Student: How does a small protein grip a site where greasy rings lie among charged side chains? Burying the rings is favorable, but stripping water from the charges has a cost. The target is a bacterial NUDIX family NTP pyrophosphohydrolase.

Target sequence: MAKKSAGILLFRKNGGQLSVLLVHPGGPFWKNKDAGAWSVPKGEIMEDEDPLERARTEFSEETGQEITGNYIPLAAVTQKGGKKVYCWAVEGNLEASKLSSNTIQIQWPPRSGKMMEIPEVDRWEWFSPEEARIKINPAQVAFIDELEELMNKS

Starting 64-residue minibinder: QFFDLDENMREPFKEMMKEFLEYYMELISSGKISPEGSEEEEKRLLREFLRDFLEQFYKLFDRW

Here is the predicted structure of the unmutated complex.
Amino acid sequence: MAKKSAGILLFRKNGGQLSVLLVHPGGPFWKNKDAGAWSVPKGEIMEDEDPLERARTEFSEETGQEITGNYIPLAAVTQKGGKKVYCWAVEGNLEASKLSSNTIQIQWPPRSGKMMEIPEVDRWEWFSPEEARIKINPAQVAFIDELEELMNKS
Amino acid sequence: QFFDLDENMREPFKEMMKEFLEYYMELISSGKISPEGSEEEEKRLLREFLRDFLEQFYKLFDRW
Repeated sequence: MAKKSAGILLFRKNGGQLSVLLVHPGGPFWKNKDAGAWSVPKGEIMEDEDPLERARTEFSEETGQEITGNYIPLAAVTQKGGKKVYCWAVEGNLEASKLSSNTIQIQWPPRSGKMMEIPEVDRWEWFSPEEARIKINPAQVAFIDELEELMNKS
Repeated sequence: QFFDLDENMREPFKEMMKEFLEYYMELISSGKISPEGSEEEEKRLLREFLRDFLEQFYKLFDRW
């Protein structure tokens, strides 16, 4: 089943240097995964839902913050497995140490009765474009490339 | 193998499957679960456990 997600690529320019905010998935099975495991904050788009509004909602849930500004649409990408990800870039600045995430609850192991509360995101970090290309899901590298191209043309 | 999995999900999936299988085998060896029924009952029990495993896996990783 092909899924559709929408996300936000938050960027900032400090002293003319571009950086982007990425998030790392929470839970015990992701804690030792780093390169290629990061993502823009994103979530599944429900039927008949406005993708940008979904992206903004997921950003707020996964960071605890809202960003106002000019949302610039980027070309959608397709991750391995067929998931299509729509993304908007927006300029803003947040202090990563002050961000927070919603949680989910799982029963693990299955049928054990043991419940775990897991944050959807356990780390937030600002990365340069070079660092982001290493950290981000490989399909999402295109978002970084497009953003950098846009910033260079302006 | 699972052709639909993102490469970044493959290692977490294997780790979760390993933990799941270790738990399932412990339940059998400790007598808390006994597949003493027919072959059909054994297959049904395994399918139910695998379904529950996949449900928890997708709760964790559907976002990536």

Tutor: Every structure and binding verdict here is a prediction from a modeled interface, with nothing measured. Each design adds mutations to the template, meaning the best binder so far.

Student: Tell me what Pro12Glu with Gln56Phe does to affinity.

Tutor: It leaves predicted affinity about unchanged. In the binder's first helix, Glu12 trades proline's contact with target Lys33 for packing on Pro28 and Phe29 and a salt bridge to Lys31. In the second helix, Phe56 lies against target Ile106 and Trp108 but cannot make glutamine's hydrogen bond to the Gln107 backbone. Gains and losses may cancel, and the template stays.

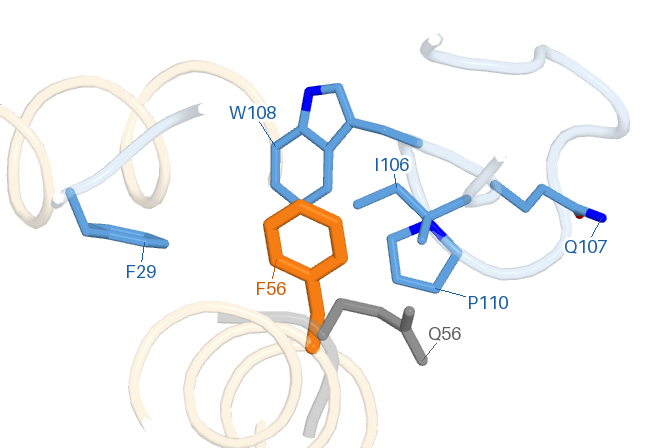
Gln56Phe near target Ile106, Gln107 and Trp108, with the old binder overlaid on the new pose; close-ups show old side chains gray, new ones orange and target residues blue. Dashes in these pictures mark polar contacts in a single prediction; some don't hold up in repeat predictions, and the text doesn't count them.

Student: Describe the binding consequence of Asn8Val with Arg63Tyr.

Tutor: Improvement, as predicted. Val8, in the first helix, gives up a hydrogen bond to the target's Gly36 backbone but keeps touching Trp30 and Gly36 and adds Ala37. Near the binder's tail, Tyr63 replaces arginine's salt bridges to target Glu62 and Glu120 with a hydrogen bond to Glu62 and broader packing on Val23, Lys42, Glu120 and Val121. Extra nonpolar contact plausibly helps, though neither mutation can be credited alone. Both enter the template.

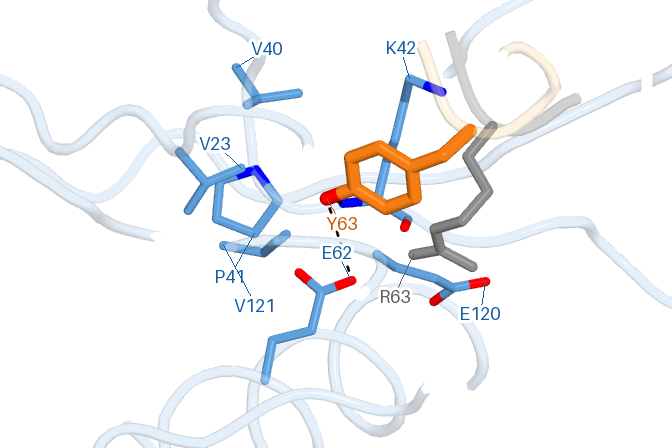
Arg63Tyr among target Val23, Lys42, Glu62, Glu120 and Val121.

Student: After Trp64Asn, how well does it bind?

Tutor: Probably less well than before. The binder's terminal tryptophan rests on target Trp30, Ala37 and Asn137 and hydrogen-bonds to the Gly36 and Ala37 backbone. Asparagine manages only main-chain hydrogen bonds, to Lys42 and Gln79, and seems too small to replace the ring. Trp64 stays.

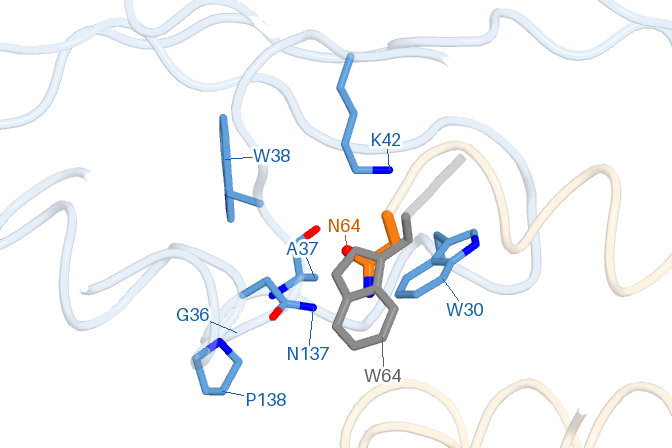
Trp64Asn near target Trp30, Gly36, Ala37 and Asn137.

Student: Would Tyr23His with Tyr63Lys count as affinity-maturing?

Tutor: No, predicted affinity stays about flat. His23, in the first helix, keeps the contact with target Pro109 but loses Ser112. Lys63 gives up much of tyrosine's packing and forms salt bridges to target Glu58, Glu62 and Glu120. This acidic patch apparently accepts a positive charge as well as a ring. Neither mutation is kept.

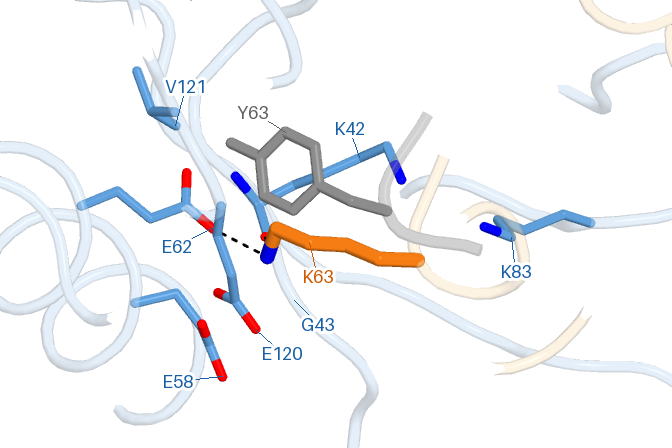
Tyr63Lys with target Lys42, Glu58, Glu62 and Glu120.

Student: Does the binder bind better with Glu11Asn and Glu19Ile?

Tutor: No, it is predicted to be far worse, with no reliable bound arrangement. In the template's first helix, Glu11 leans on target Lys33, while Glu19 touches Phe29 and hydrogen-bonds to Trp108. Isoleucine cannot make that bond, and both mutations remove a negative charge beside a lysine-rich surface. Either could be responsible, and both are dropped.

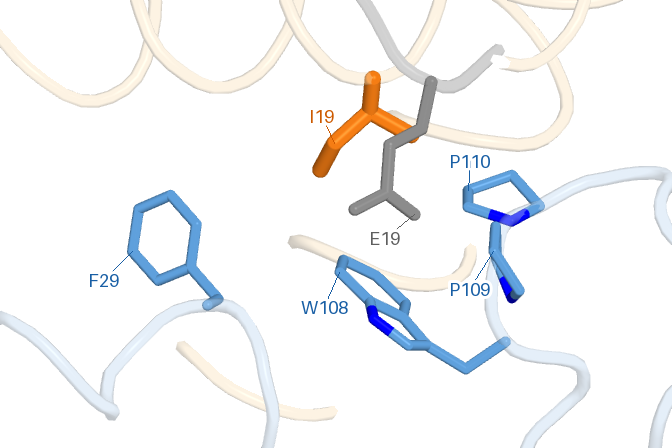
Glu19Ile beside target Phe29 and Trp108.

Student: Does the Pro12Val variant bind more tightly than the template?

Tutor: No, far less tightly in the prediction, which finds no convincing placement. Binder Pro12 sits against target Phe29 and Lys33. Valine is similarly small and nonpolar, so these contacts don't explain the result. The template keeps proline.

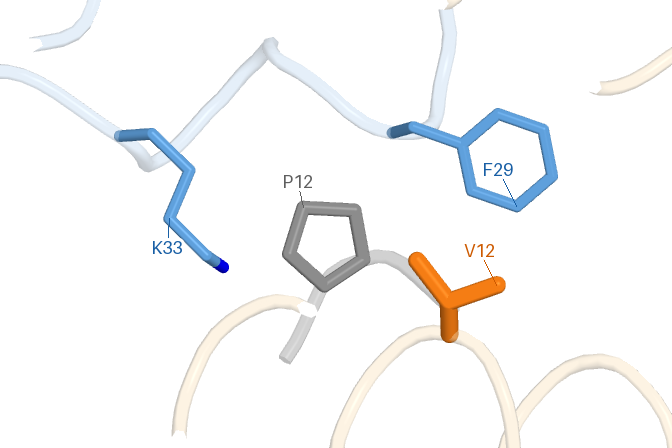
Pro12Val beside target Phe29 and Lys33.

Student: Tell me what Leu60Asp does to affinity.

Tutor: It lowers predicted affinity sharply, leaving the complex uncertain. Leu60, in the second helix, nestles against target Phe29 and Ile118. Aspartate would put a charge against those hydrocarbon side chains, probably losing its water with nothing in return. It is discarded.

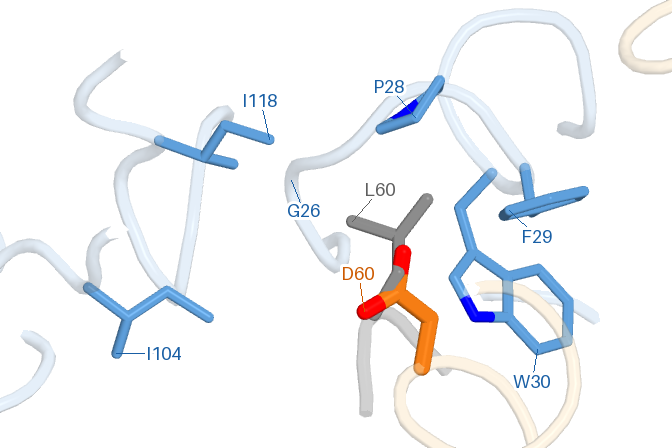
Leu60Asp near target Phe29, Trp30, Ile104 and Ile118.

Student: What is the binding consequence of Phe49Tyr?

Tutor: None, to judge by the prediction. Either ring, projecting from the second helix, lies against target Arg111, and the added hydroxyl finds no target partner. Phe49 remains.

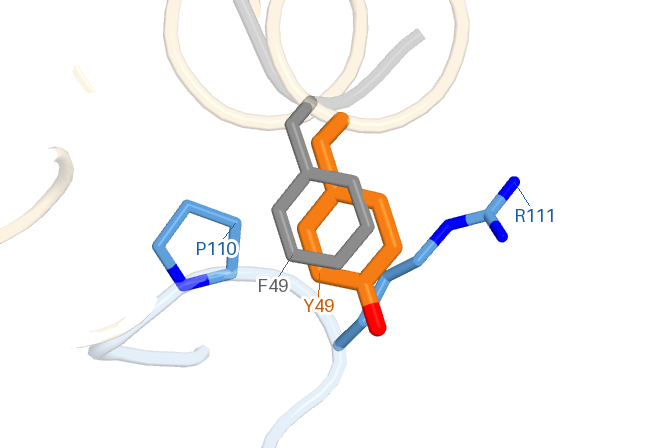
Phe49Tyr with target Pro110 and Arg111.

Student: How well does it bind after Tyr23Asp and Lys59Asn?

Tutor: Probably far less well, as no dependable complex is predicted. Binder Tyr23 covers target Pro109 and Ser112, and Lys59, in the second helix, runs along Ile106 and hydrogen-bonds to the Gln105 backbone. Shorter polar side chains may forfeit this packing, but I can't divide the blame. The template stands.

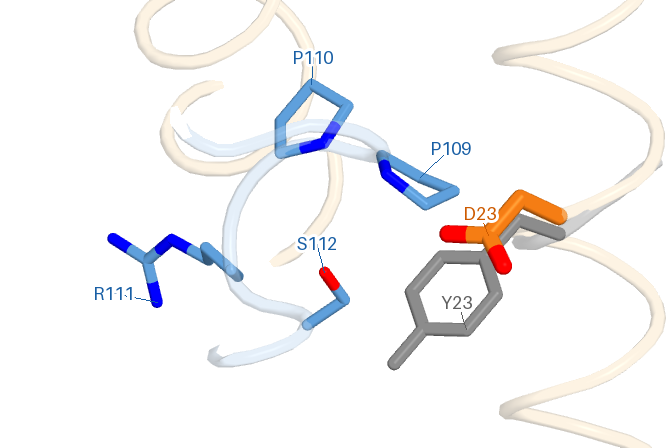
Tyr23Asp near target Pro109 and Ser112, with the variant overlaid on the earlier pose.

Student: Would Phe49Leu be considered affinity-maturing?

Tutor: No, it erodes predicted affinity, so it is left out. Leucine still touches target Arg111. Since tyrosine is tolerated here and leucine does worse, I infer that a flat aromatic face suits the arginine, perhaps through cation-pi attraction.

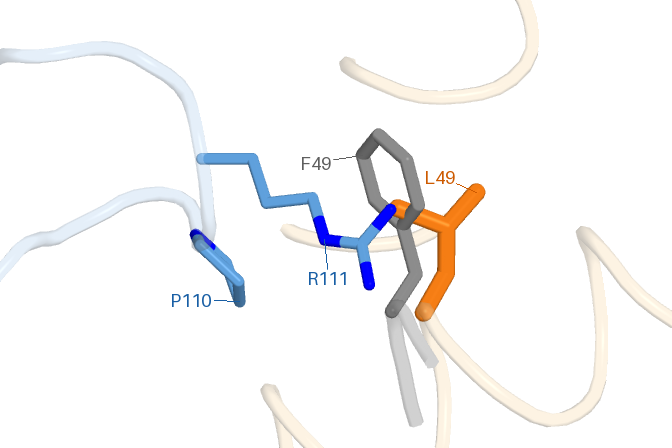
Phe49Leu with target Pro110 and Arg111.

Student: Is binding better with Glu11Arg and Asp52Thr?

Tutor: No, much worse by prediction, and the binder has no trustworthy position. Threonine removes the salt bridge from Asp52, in the second helix, to target Arg111. Arg11 brings a positive charge where glutamate meets target Lys33. Either change could spoil the charge matching, and neither carries forward.

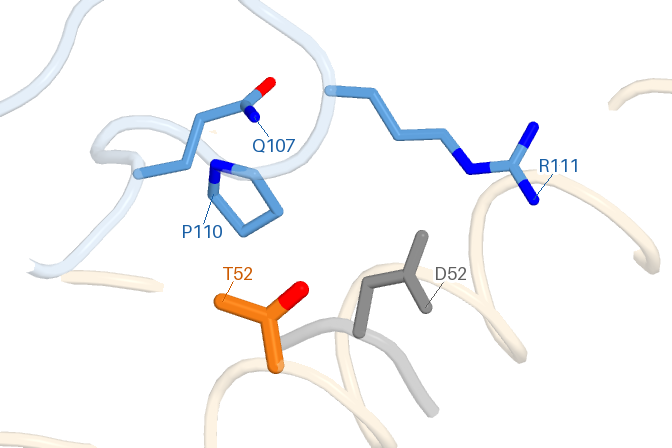
Asp52Thr near target Gln107, Pro110 and Arg111, with the variant overlaid on the earlier pose.

Student: Does Glu48His bind more tightly than the template?

Tutor: No, about as tightly in the model. Glu48, in the second helix, also forms a salt bridge with target Arg111, whereas histidine only grazes it. That bridge looks dispensable, perhaps because binder Asp52 already pairs with the arginine. The template is unchanged.

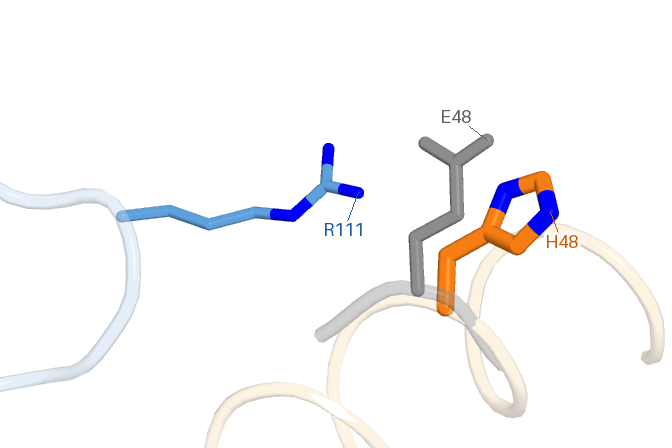
Glu48His beside target Arg111.

Student: Tell me what Glu48Ile with Leu60Val does to affinity.

Tutor: It raises predicted affinity. Ile48 packs against target Arg111 in place of the salt bridge. Val60 keeps target Phe29, exchanges Ile118 for Ile106 and makes a main-chain hydrogen bond to Trp30. Binder Phe53 also reaches target Pro110. The helix may seat better, though the two mutations' shares are unknown. Both join the template.

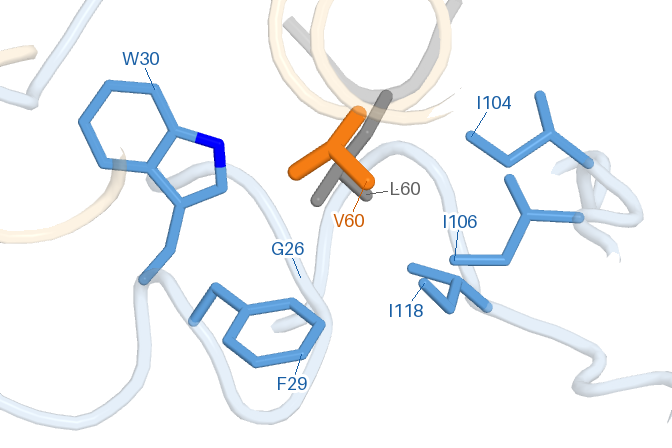
Leu60Val among target Phe29, Trp30, Ile106 and Ile118.

Student: Give me a word for the binding consequence of Tyr63Pro with Trp64Gln.

Tutor: Decline, and a large predicted one. Pro63 merely brushes target Glu120, losing tyrosine's packing and its hydrogen bonds to Lys42 and Glu62. Gln64 leaves the site lined by target Trp30, Ala37, Asn137 and Pro138 for contacts around Ser5, Lys42, Gly43, Glu62 and Lys83. New polar bonds apparently cannot make up for both rings, so the template keeps them.

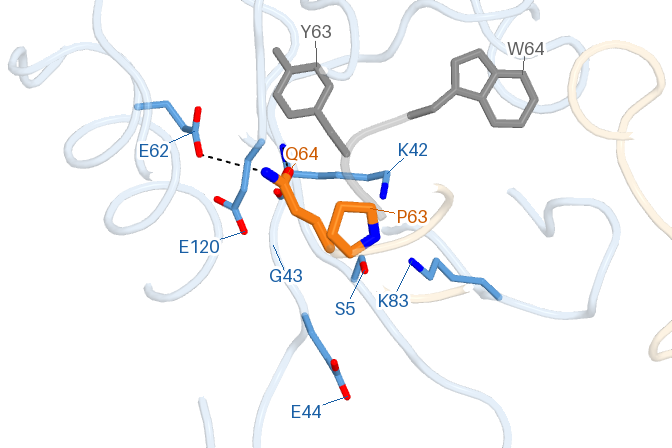
Tyr63Pro and Trp64Gln near target Lys42, Glu62, Lys83 and Glu120, with the old binder overlaid on the new pose.

Student: After Trp64Asn on this newer template, how well does it bind?

Tutor: Probably far less well. Asn64 touches target Pro25 and makes a main-chain hydrogen bond to Lys42, but tryptophan's contacts around Trp30 are gone. Binder Val60 also loses target Phe29 and Trp30, which suggests that the ring steadies its neighbors. The mutation is set aside.

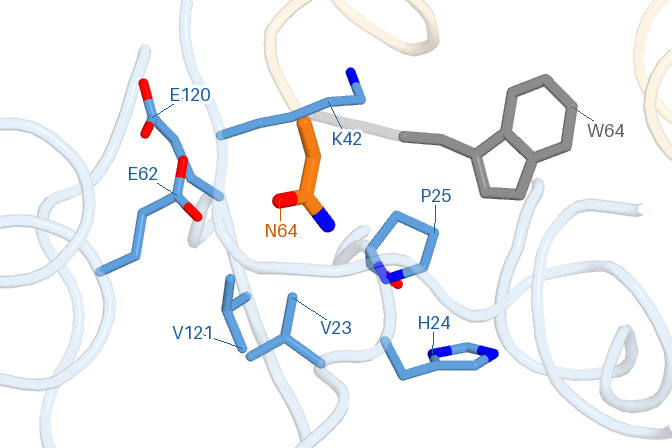
Trp64Asn near target Pro25 and Lys42, with the old binder overlaid on the new pose.

Student: Would Asp4Glu with Glu15Pro mature affinity?

Tutor: No, the pair erodes predicted affinity. Asp4, in the binder's opening loop, forms a salt bridge with target Lys80, while the longer glutamate finds no lasting partner. Pro15 rests on target Phe29, which Glu15 hardly reaches, but a proline within a helix removes a backbone hydrogen bond and may bend it. Either could cost binding, and neither is kept.

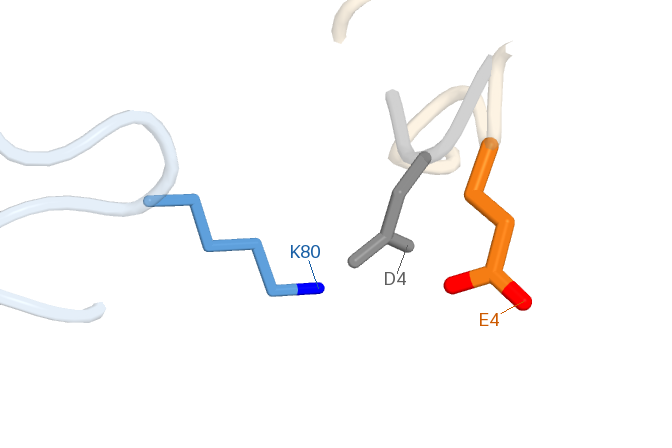
Asp4Glu beside target Lys80.

Student: Does the current template bind better with Pro12Val?

Tutor: Yes, better in the prediction, and Val12 is adopted. Proline here touches only target Lys33, whereas valine also packs on Phe29 and Trp30. Binder Met9 gains contact with Trp30 too, although Val60 loses its hold on that aromatic pair. The same mutation fares badly before Ile48 and Val60 are present, so its value seems to depend on how the rest of the binder sits. The contacts don't fully explain the reversal.

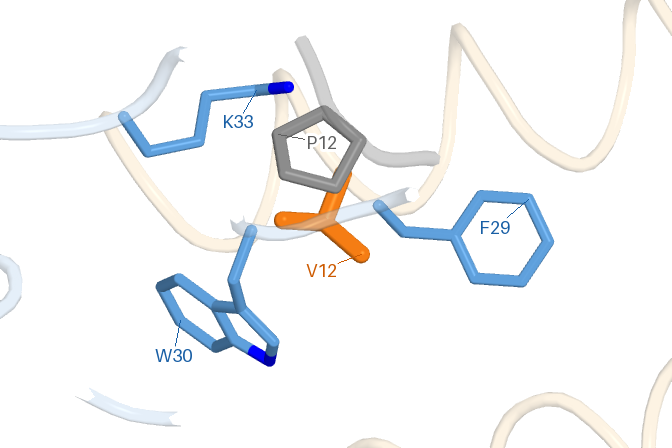
Pro12Val with target Phe29, Trp30 and Lys33.

Student: Does Phe3Asp with Trp64Asn bind more tightly than the template?

Tutor: No, it is predicted to bind far less tightly, without a credible docked structure. Phe3, in the binder's opening loop, has no persistent target contact, while Trp64 packs on target Pro25, Trp30, Ala37 and Asn137. Losing tryptophan is the obvious suspect, but Asp3 may contribute. The template takes neither.

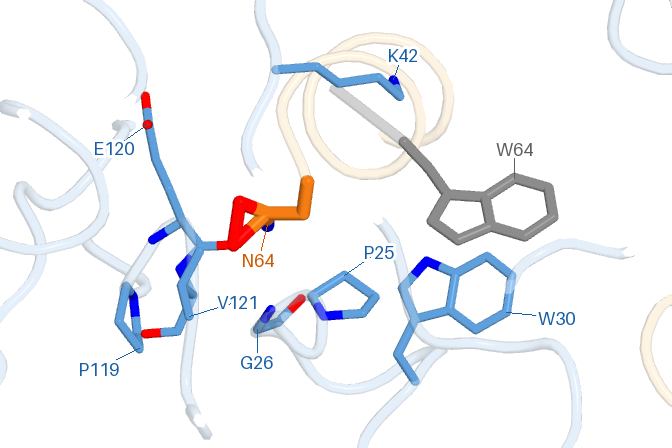
Trp64Asn near target Pro25, Trp30 and Lys42.

Student: Tell me what Trp64Asn alone does to this template's affinity.

Tutor: It lowers predicted affinity, though less than it does together with Phe3Asp. Asn64 retains contact with target Trp30 and main-chain hydrogen bonds to Lys42 and Gln79, but loses Pro25, Ala37 and Asn137. With those main-chain bonds intact, the loss points to the tryptophan side chain itself, so Trp64 stays.

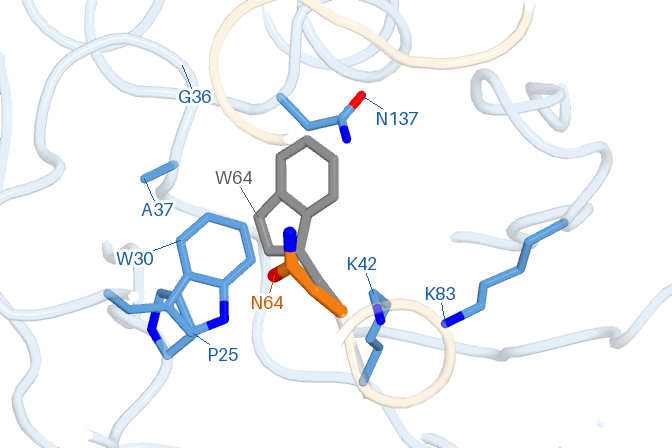
Trp64Asn with target Pro25, Trp30, Ala37 and Asn137.

Student: Which design comes out best overall?

Tutor: The one carrying Asn8Val, Pro12Val, Glu48Ile, Leu60Val and Arg63Tyr. It is predicted to bind far better than the starting design, with a confidently modeled interface.

Final sequence: QFFDLDEVMREVFKEMMKEFLEYYMELISSGKISPEGSEEEEKRLLRIFLRDFLEQFYKVFDYW

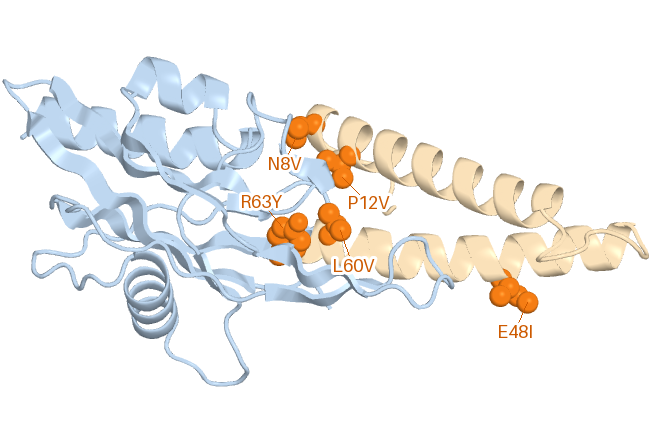
The whole final complex, with the target pale blue, the binder pale orange and side chains that differ from the start as orange spheres.

Student: What does this target want from a binder?

Tutor: The predictions favor nonpolar cover for the target's Phe29 and Trp30, supplied by binder Val8, Met9, Val12 and Met16, though valine at 12 helps only in the later template. The clearest preference is for tryptophan at binder position 64, against target Pro25, Trp30, Ala37 and Asn137. Tyr63 ends up packing on target Trp30, Ile104, Ile118 and Glu120, although lysine also appears tolerable there. Position 60 does well with a nonpolar side chain, even though Val60 has no steady target contact in the final model.

Along the target's loop from Trp108 to Ser112, the models favor an aromatic ring at binder position 49 and accept isoleucine at 48, both against Arg111. Binder Phe20, Tyr23 and Phe53 cover the neighboring prolines. They also favor keeping binder Asp4 by target Lys80, Glu11 by Lys33, Glu19 by Trp108, Asp52 by Arg111 and Lys59 by Ile106, though that evidence comes only from paired mutations.

The predictions argue against a smaller polar residue at binder position 64, aspartate at 60 and leucine at 49. Less certainly, they disfavor aspartate at 23 and proline at 15 or 63.